# Mutating a minibinder against a ribonuclease P protein

The target is the protein component of ribonuclease P from Chitinophagaceae, and the binder is a helical design of 81 residues. All structures and binding outcomes here are computed predictions, not measurements.

Target sequence: MKRFGLPATEKLKSRKAIDALFRGGQRFSVFPVLVWHRWTAGAAEPGLQAGFTCSKKHFKRAHDRNRVKRLLREAYRLQKPELLEAVHGRELHGELFFVFVDKTLPTFAVIHAAVGKSLRHLQKKSHEVAH

Starting design: DNIEEIEFLIEFIEEQADEEIAEIAKKFIKKIEKKLEEVLESKENPEKSLQKLINLLGSMIFAIIFGTAEGAKKLLEKLDN

Predicted complex (target, then binder):
């Protein structure tokens, strides 16, 4: 239960921090998901903060956008533990943002697969961080 | 490389900008492309200049995803100065 929780401390909510992530972070794509990420080495509080969104252009209804955000969040919550353990072991802090970029509502299976692959890629990137 | 990243970010902005921001985004991209041409014609080290363009593109992406047309317009106006 605790291993798969998503407490407030793991949510990236600060608009200033999100702006900085998009401005200066790195990104990659695992269709239908685009991921921004940034790492801090030697962090006093190692861990991950993640945010989730989708395109307003493709989803005009708020309930559809909220559904996509929930699917992303749930897929992340269920698969984040391995990456979280890795960043703790390396004393890293990661800021992440997942953006759904397709035009149609996804199934959970599609989102789960894309987020899973994204997290494995992020783990590789975390190991490239110099101290 | 940074040029490939700039091209990717431009395409992302074109794809994701909604009707409210689309014309602002088009003008922004034109200015970025002009600045990119100027950087590539310069004999100076382009790496820092290319990174500045990447940062500006990231700021526009933030405006498209989380901001408003007014935020995007302010960013466009900063390029004119």
């Amino acid at each position: 239960m605790k291993r798969f929780g998503l407490p407030a401390t793991e949510k990236l909510k600060s608009r200033k921090a999100i702006d900085a992530l998009f401005r200066g972070g790195q990104r990659f794509s695992v269709f239908p998901v685009l991921v921004w990420h940034r790492w801090t080495a030697g962090a006093a509080e190692p861990g991950l903060q993640a945010g989730f969104t989708c395109s307003k252009k493709h989803f005009k209804r708020a309930h559809d956008r909220n559904r996509v955000k929930r699917l992303l969040r749930e897929a992340y919550r269920l698969q984040k533990p391995e990456l979280l353990e890795a960043v703790h072991g390396r004393e890293l802090h990661g800021e992440l943002f997942f953006v759904f970029v397709d035009k149609t509502l996804p199934t959970f299976a599609v989102i789960h697969a894309a987020v899973g692959k994204s997290l494995r890629h992020l783990q590789k990137k975390s190991h490239e961080v110099a101290h | 490389d940074n040029i490939e990243e700039i091209e990717f970010l431009i395409e992302f902005i074109e794809e994701q900008a909604d009707e409210e921001i689309a014309e602002i985004a088009k003008k922004f991209i034109k200015k970025i492309e002009k600045k990119l041409e100027e950087v590539l014609e310069s004999k100076e080290n382009p790496e820092k200049s290319l990174q500045k363009l990447i940062n500006l593109l990231g700021s526009m992406i933030f405006a498209i995803i989380f901001g408003t047309a007014e935020g995007a317009k302010k960013l466009l106006e900063k390029l004119d100065n």

Binder helix 1 lays Phe8 and Phe12 against the target's strands, around Arg27, Leu34 and Trp36, while binder Glu5 forms a salt bridge with that arginine. Binder Glu15 and Gln16 reach a target loop at Lys57 and Ser55. From binder helix 3, Ile61, Phe62, Ile65 and Phe66 cover a largely hydrophobic surface where the target helix bearing Ile18 and Phe22 meets the strands.

Each candidate is made from, and compared with, the best design so far, called the parent.

## 1. F12V and A17D

Together, F12V and A17D are predicted to reduce affinity sharply. In the parent, Phe12 rests on target Leu34 and Trp36, and Ala17 grazes target Lys57. The candidate has no reliable pose. Losing the aromatic ring is a plausible cause, though the pair's effects cannot be separated.

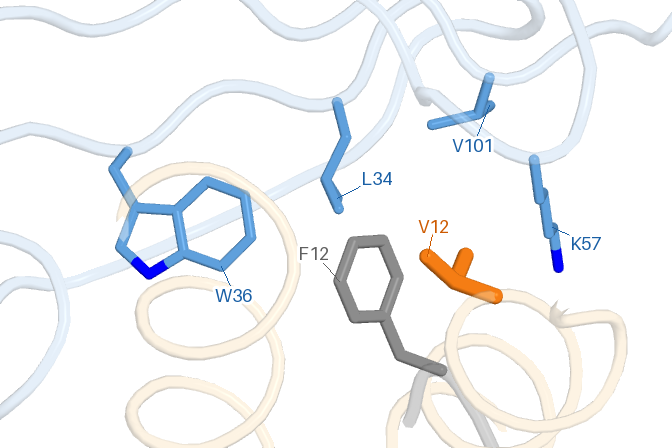
F12V near target Leu34, Trp36, Lys57 and Val101, with the old side chain gray, the new one orange and target residues blue. Throughout, dashed lines are the polar contacts of just the one model drawn; the text follows the consensus of the predictions, so the two can differ.

## 2. I65N

For modelled binding, I65N is detrimental. Binder Ile65 sits against target Phe22 and Val99, and with asparagine the binder cannot be placed confidently. A polar amide probably gives up water here without finding hydrogen-bond partners in return.

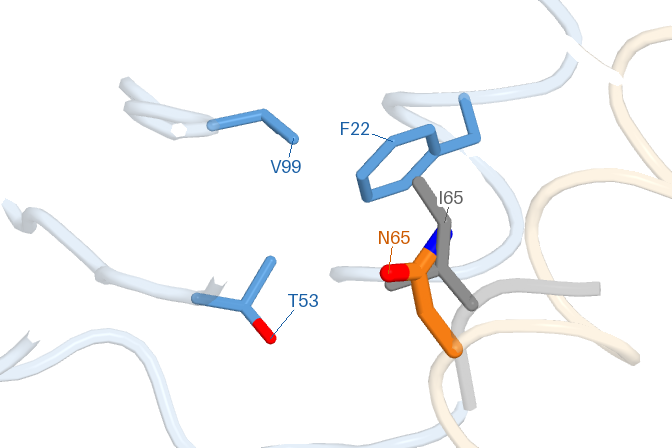
I65N beside target Phe22, Thr53 and Val99.

## 3. F12S

With F12S, the binder is expected to bind less strongly. Its pose is uncertain, but serine is presumably too small and polar to cover target Leu34 and Trp36 as phenylalanine does.

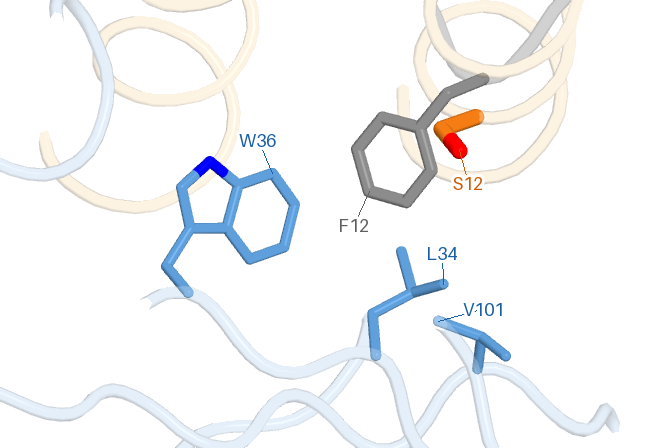
F12S with target Leu34, Trp36 and Val101.

## 4. N55A

N55A gives a large gain in predicted affinity and is carried forward. Both side chains lie against target Arg23. Elsewhere, binder Ile65 gains target Thr53, while binder Leu9 and Phe66 lose their packing against target Arg27 and Phe22, respectively. These shifts hardly explain the gain. Alanine favors helices much more than asparagine does, so it may steady binder helix 3.

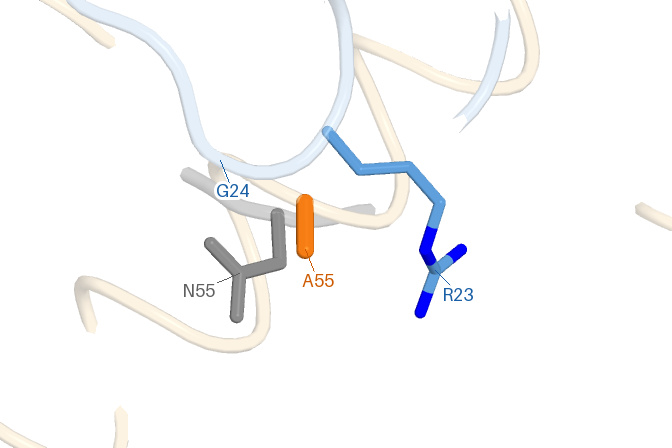
N55A next to target Arg23 and Gly24.

## 5. F8W and D18N

The pair F8W and D18N is strongly detrimental in the prediction. Binder Trp8 keeps the phenylalanine's contacts with target Arg27 and Leu34, and binder Asn18 stays against target Lys57. Contacts are even added elsewhere, leaving the drop unexplained. The larger ring may fit poorly, or the lost negative charge may matter beside the lysine.

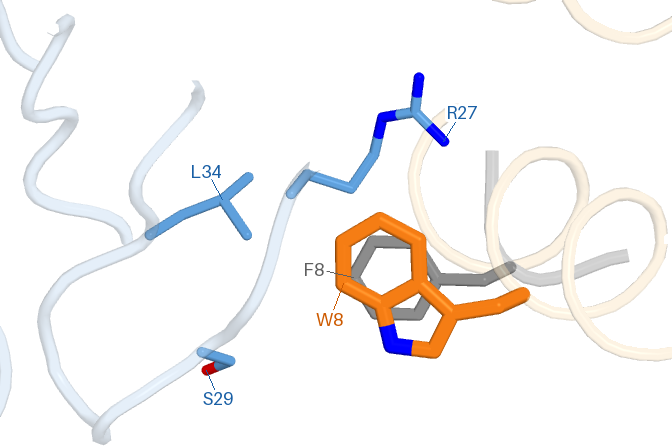
F8W against target Arg27, Ser29 and Leu34.

## 6. E5Y, A55E and S59Y

Carrying E5Y, A55E and S59Y, the binder is predicted to bind far less strongly. The parent's Glu5 pairs with target Arg27, its Ala55 touches target Arg23, and its Ser59 hydrogen-bonds to target Asp19 and Arg23. No dependable pose emerges. The tyrosines could disrupt those polar contacts, but no single mutation can be blamed.

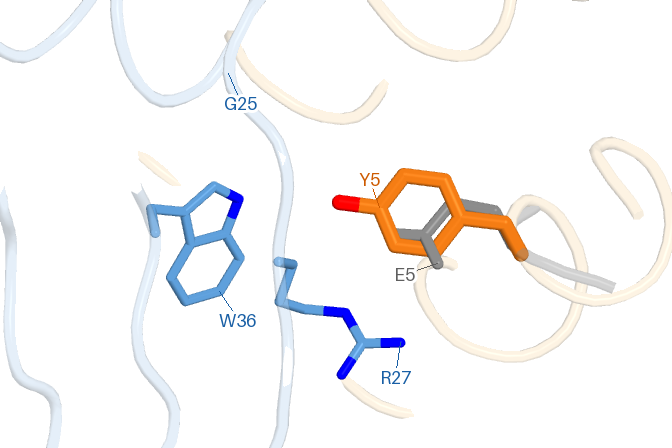
E5Y, laid onto the parent's pose, near target Gly25, Arg27 and Trp36.

## 7. E5D, E15W and A55S

The combination of E5D, E15W and A55S greatly lowers computed affinity. Binder Asp5 preserves the salt bridge to target Arg27. Binder Trp15 keeps the backbone hydrogen bond to target Lys57 but loses the glutamate's contacts with target His58, and binder Ser55 only brushes target Arg23. Several small losses may be adding up.

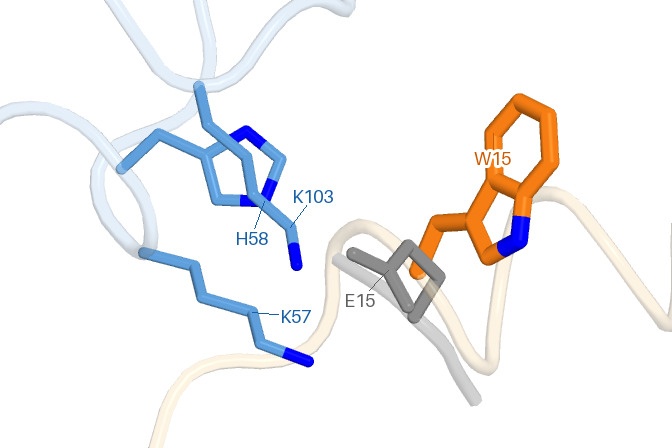
E15W near target Lys57, His58 and Lys103.

## 8. F8E, A55W and G67W

For predicted binding, F8E, A55W and G67W are highly detrimental, and the pose is unresolved. A charge replaces the ring that lay on target Arg27 and Leu34, while bulky indoles replace small residues beside target Arg23 and Lys56. Lost packing, crowding or strain in the binder's loop could each contribute.

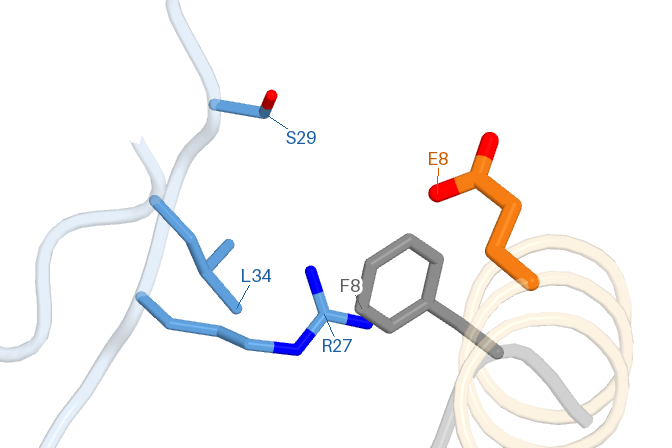
F8E beside target Arg27, Ser29 and Leu34.

## 9. I65L and T68E

With I65L and T68E, the binder is expected to bind more strongly, and both mutations enter the parent. Binder Leu65 keeps the isoleucine's contacts with target Phe22 and Thr53 and also reaches target Ser55 and Val99. Binder Glu68 forms a salt bridge with target Arg15, where threonine had no lasting contact. Either could account for the gain, which comes despite binder Phe12 losing target Trp36.

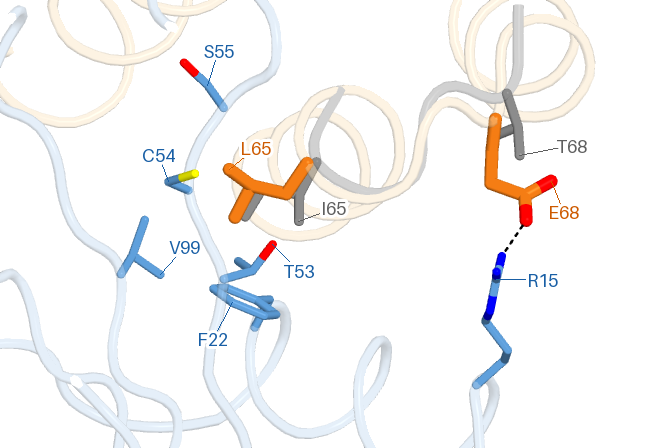
I65L and T68E among target Arg15, Phe22, Thr53, Ser55 and Val99.

## 10. F66R

F66R is modelled as an affinity-reducing change. Binder Phe66 nestles against target Arg15, Ile18 and Phe97. Arginine gives up that packing and brings a positive charge close to target Arg15, so repulsion probably compounds the loss of hydrophobic contact.

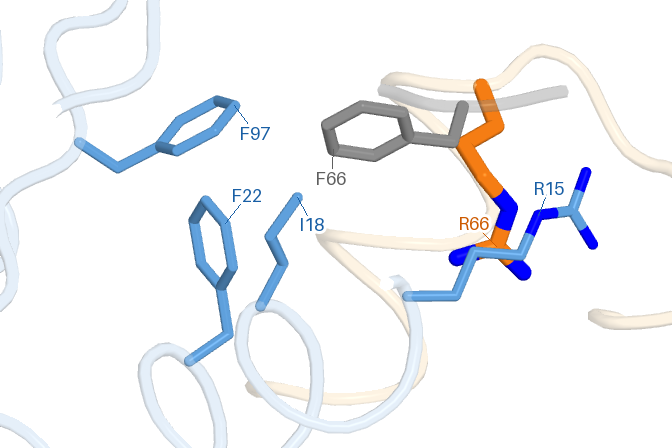
F66R near target Arg15, Ile18, Phe22 and Phe97.

## 11. E15Q

As far as predicted binding goes, E15Q is neutral, and the parent stays. Glutamine retains the backbone hydrogen bond to target Lys57, suggesting that this parent does not need a charge at position 15.

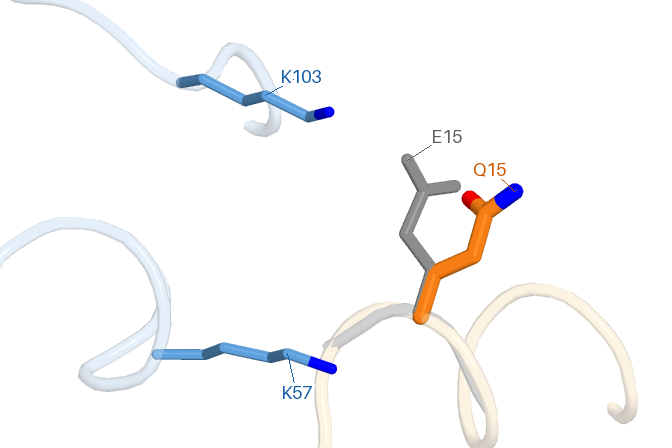
E15Q with target Lys57 and Lys103.

## 12. I61M, L65M and E68D

After I61M, L65M and E68D, the binder is predicted to hold the target much more weakly. Binder Met61 still meets target Phe22 and Trp36. However, binder Met65 loses target Phe22 and only skims the leucine's other partners, and the shorter binder Asp68 loses the salt bridge to target Arg15. The latter two mutations look the likelier causes, though neither is isolated.

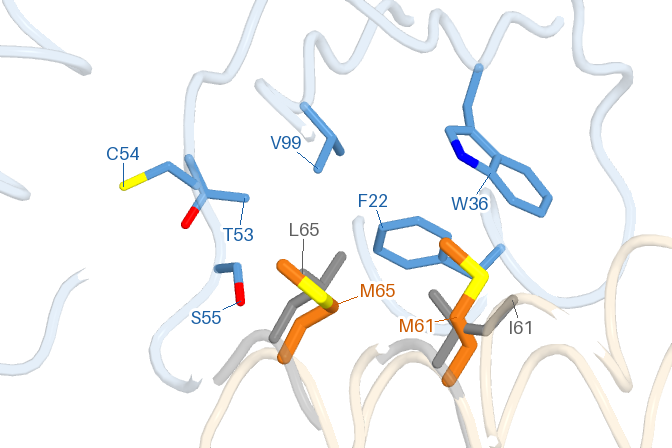
L65M and I61M among target Phe22, Trp36, Thr53 and Val99.

## 13. Q16H, L56F and G71K

Q16H, L56F and G71K jointly enhance predicted affinity, and all are carried forward. Binder His16 keeps the glutamine's hydrogen bond to target Ser55 and adds packing against target His58 and Val101. Next door, binder Glu15 picks up target His58 and a salt bridge to target Lys103.

Binder Lys71, where glycine had no stable partner, pairs with target Asp19, although it also approaches the like-charged target Arg23. Binder position 56 makes no steady target contact before or after. The added packing and charge pairs plausibly help, but the credit cannot be divided.

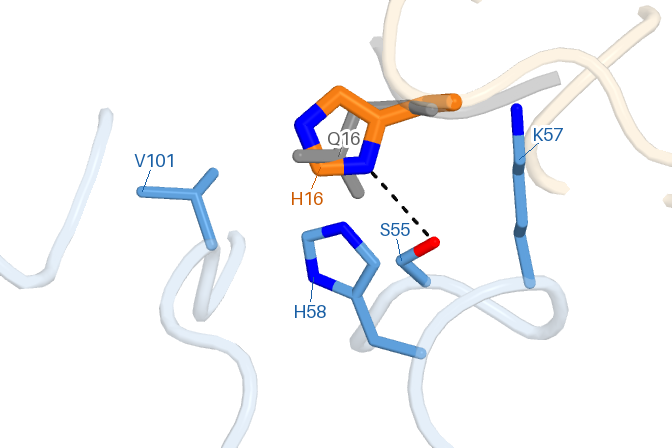
Q16H beside target Ser55, Lys57, His58 and Val101.

## 14. F8W, L9Y and F12Y

In the model, F8W, L9Y and F12Y are very detrimental to binding. Binder Trp8 and Tyr12 keep their predecessors' partners, and binder Trp8 and Tyr9 now press on target Trp36. The salt bridge from binder Glu15 to target Lys103 disappears, but the contacts otherwise explain little. The added bulk may shift helix 1.

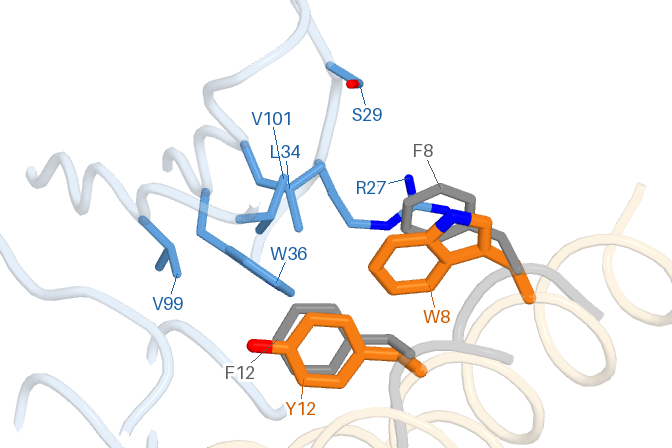
F8W and F12Y near target Arg27, Leu34, Trp36 and Val101.

## 15. F62Y

With F62Y, the binder is expected to bind about as strongly, so the parent keeps phenylalanine. Both rings contact target Arg15, Ile18, Asp19 and Phe22. The hydroxyl appears to be accommodated without adding anything useful.

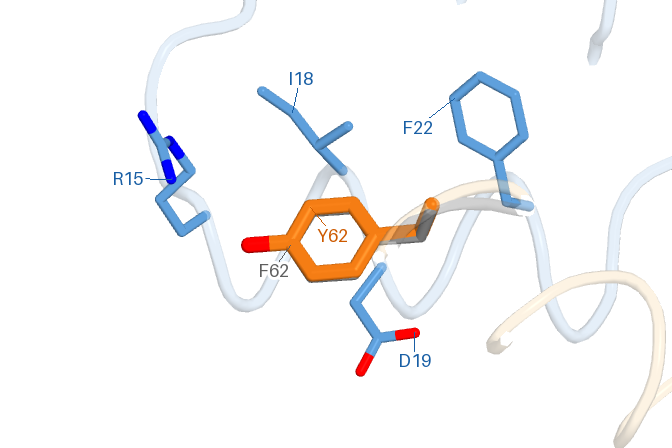
F62Y against target Arg15, Ile18, Asp19 and Phe22.

## 16. E14D and E15D

E14D with E15D is computed to be affinity-neutral and is not retained. Binder residue 14 grazes target Lys57 either way. Binder Asp15 loses the hydrogen bonds to target Lys57 and His58 and the salt bridge to target Lys103. These bonds may be worth little in water, or regained packing by binder Asp18 and Leu65 may compensate.

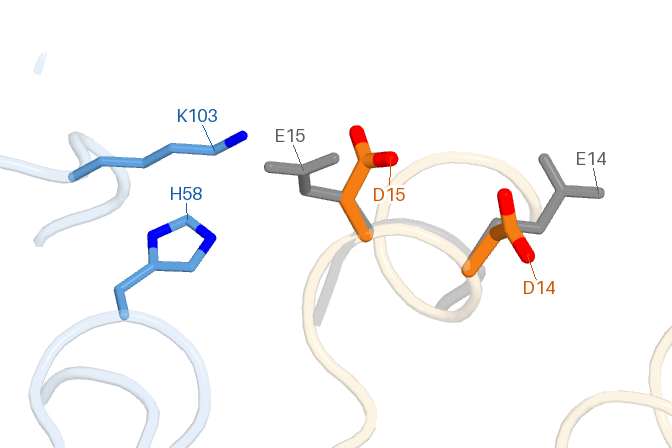
E15D and E14D near target His58 and Lys103.

## 17. F66H

F66H is severely detrimental to predicted binding. Histidine keeps target Phe97 and gains target Thr53, but leaves target Arg15 and Ile18. A ring alone seems insufficient, and the imidazole is probably too polar for this hydrophobic site.

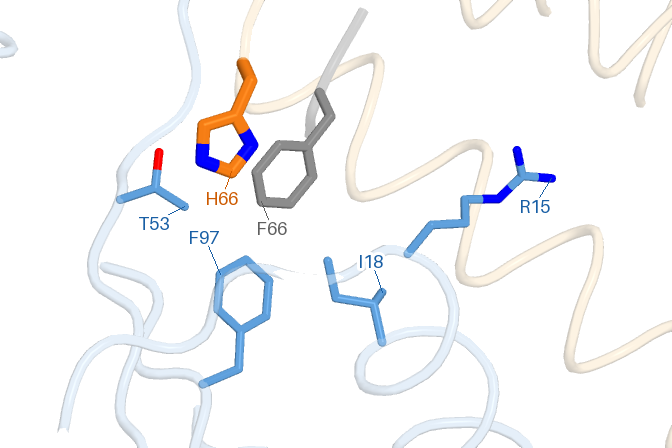
F66H among target Arg15, Ile18, Thr53 and Phe97.

## 18. A55E

Given A55E alone, the binder is predicted to bind about as well, and the parent is unchanged. Glutamate lies against target Arg23 as alanine does, without forming a salt bridge. Small size therefore seems unnecessary here. Both residues suit helices, which fits the explanation suggested for N55A.

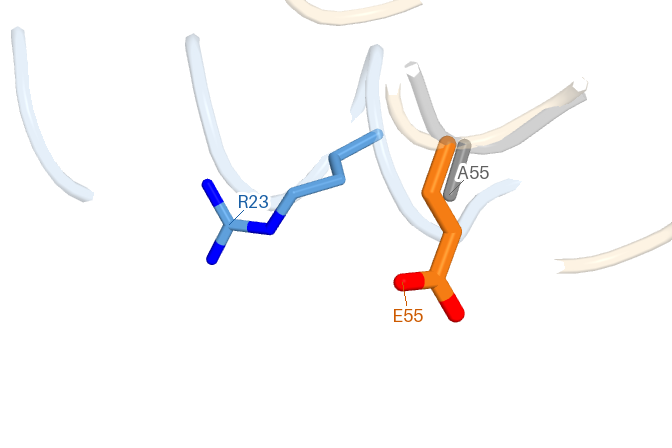
A55E next to target Arg23.

## 19. E15L, I61V and F66M

E15L, I61V and F66M together leave modelled affinity about level and are not adopted. Binder Leu15 keeps only the backbone hydrogen bond to target Lys57, and binder Val61 still contacts target Phe22 and Trp36. Binder Met66 trades the phenylalanine's partners for target Thr53. Set beside arginine and histidine, methionine suggests that nonpolar character matters more here than aromaticity, although the accompanying mutations could mask a cost.

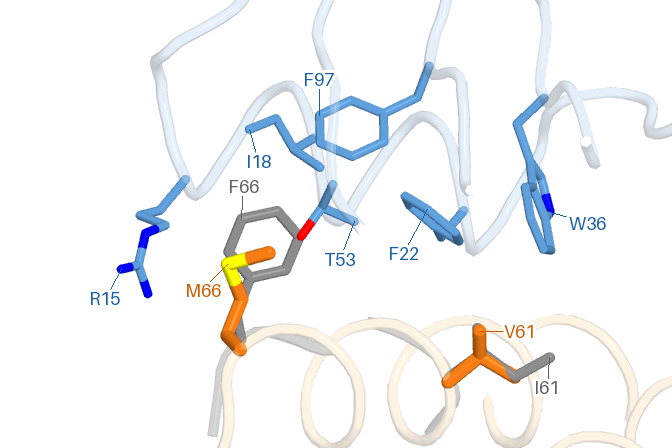
F66M and I61V among target Ile18, Phe22, Trp36, Thr53 and Phe97.

## The resulting design

The best design overall is candidate 13, which carries Q16H, N55A, L56F, I65L, T68E and G71K. It is predicted to bind far better than the start, with a confidently modelled interface.

Final sequence: DNIEEIEFLIEFIEEHADEEIAEIAKKFIKKIEKKLEEVLESKENPEKSLQKLIAFLGSMIFAILFGEAEKAKKLLEKLDN

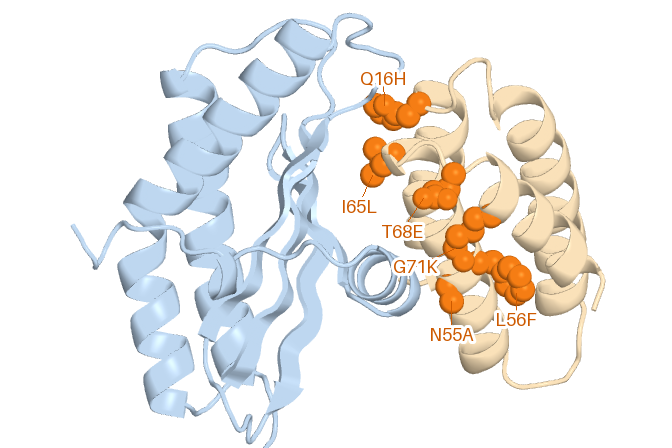
The final complex, with the target pale blue, the binder pale orange and side chains that differ from the start as orange spheres.

## What this target wants from a binder

The predictions favor nonpolar side chains over target Ile18, Phe22, Trp36, Phe97 and Val99, supplied by binder Ile61, Phe62, Leu65 and Phe66. Tyrosine is tolerated at binder position 62, as are valine at 61 and methionine at 66 in one combination. Nearby, binder position 55 suits a helix former such as alanine or glutamate. On helix 1, the predictions favor keeping binder Phe8 and Phe12 against target Leu34, since every candidate that shrinks or enlarges them fares worse, though most carry other mutations too.

Around this core, the favored design places binder His16 at target Ser55 and His58, binder Glu68 opposite target Arg15, and binder Lys71 opposite target Asp19, each introduced alongside other mutations. Binder position 15 is fairly permissive despite its polar contacts.

The clearest things to avoid, by prediction, are serine at binder position 12, asparagine at 65, and histidine or arginine at 66, all of which put a polar group against a hydrophobic part of the target.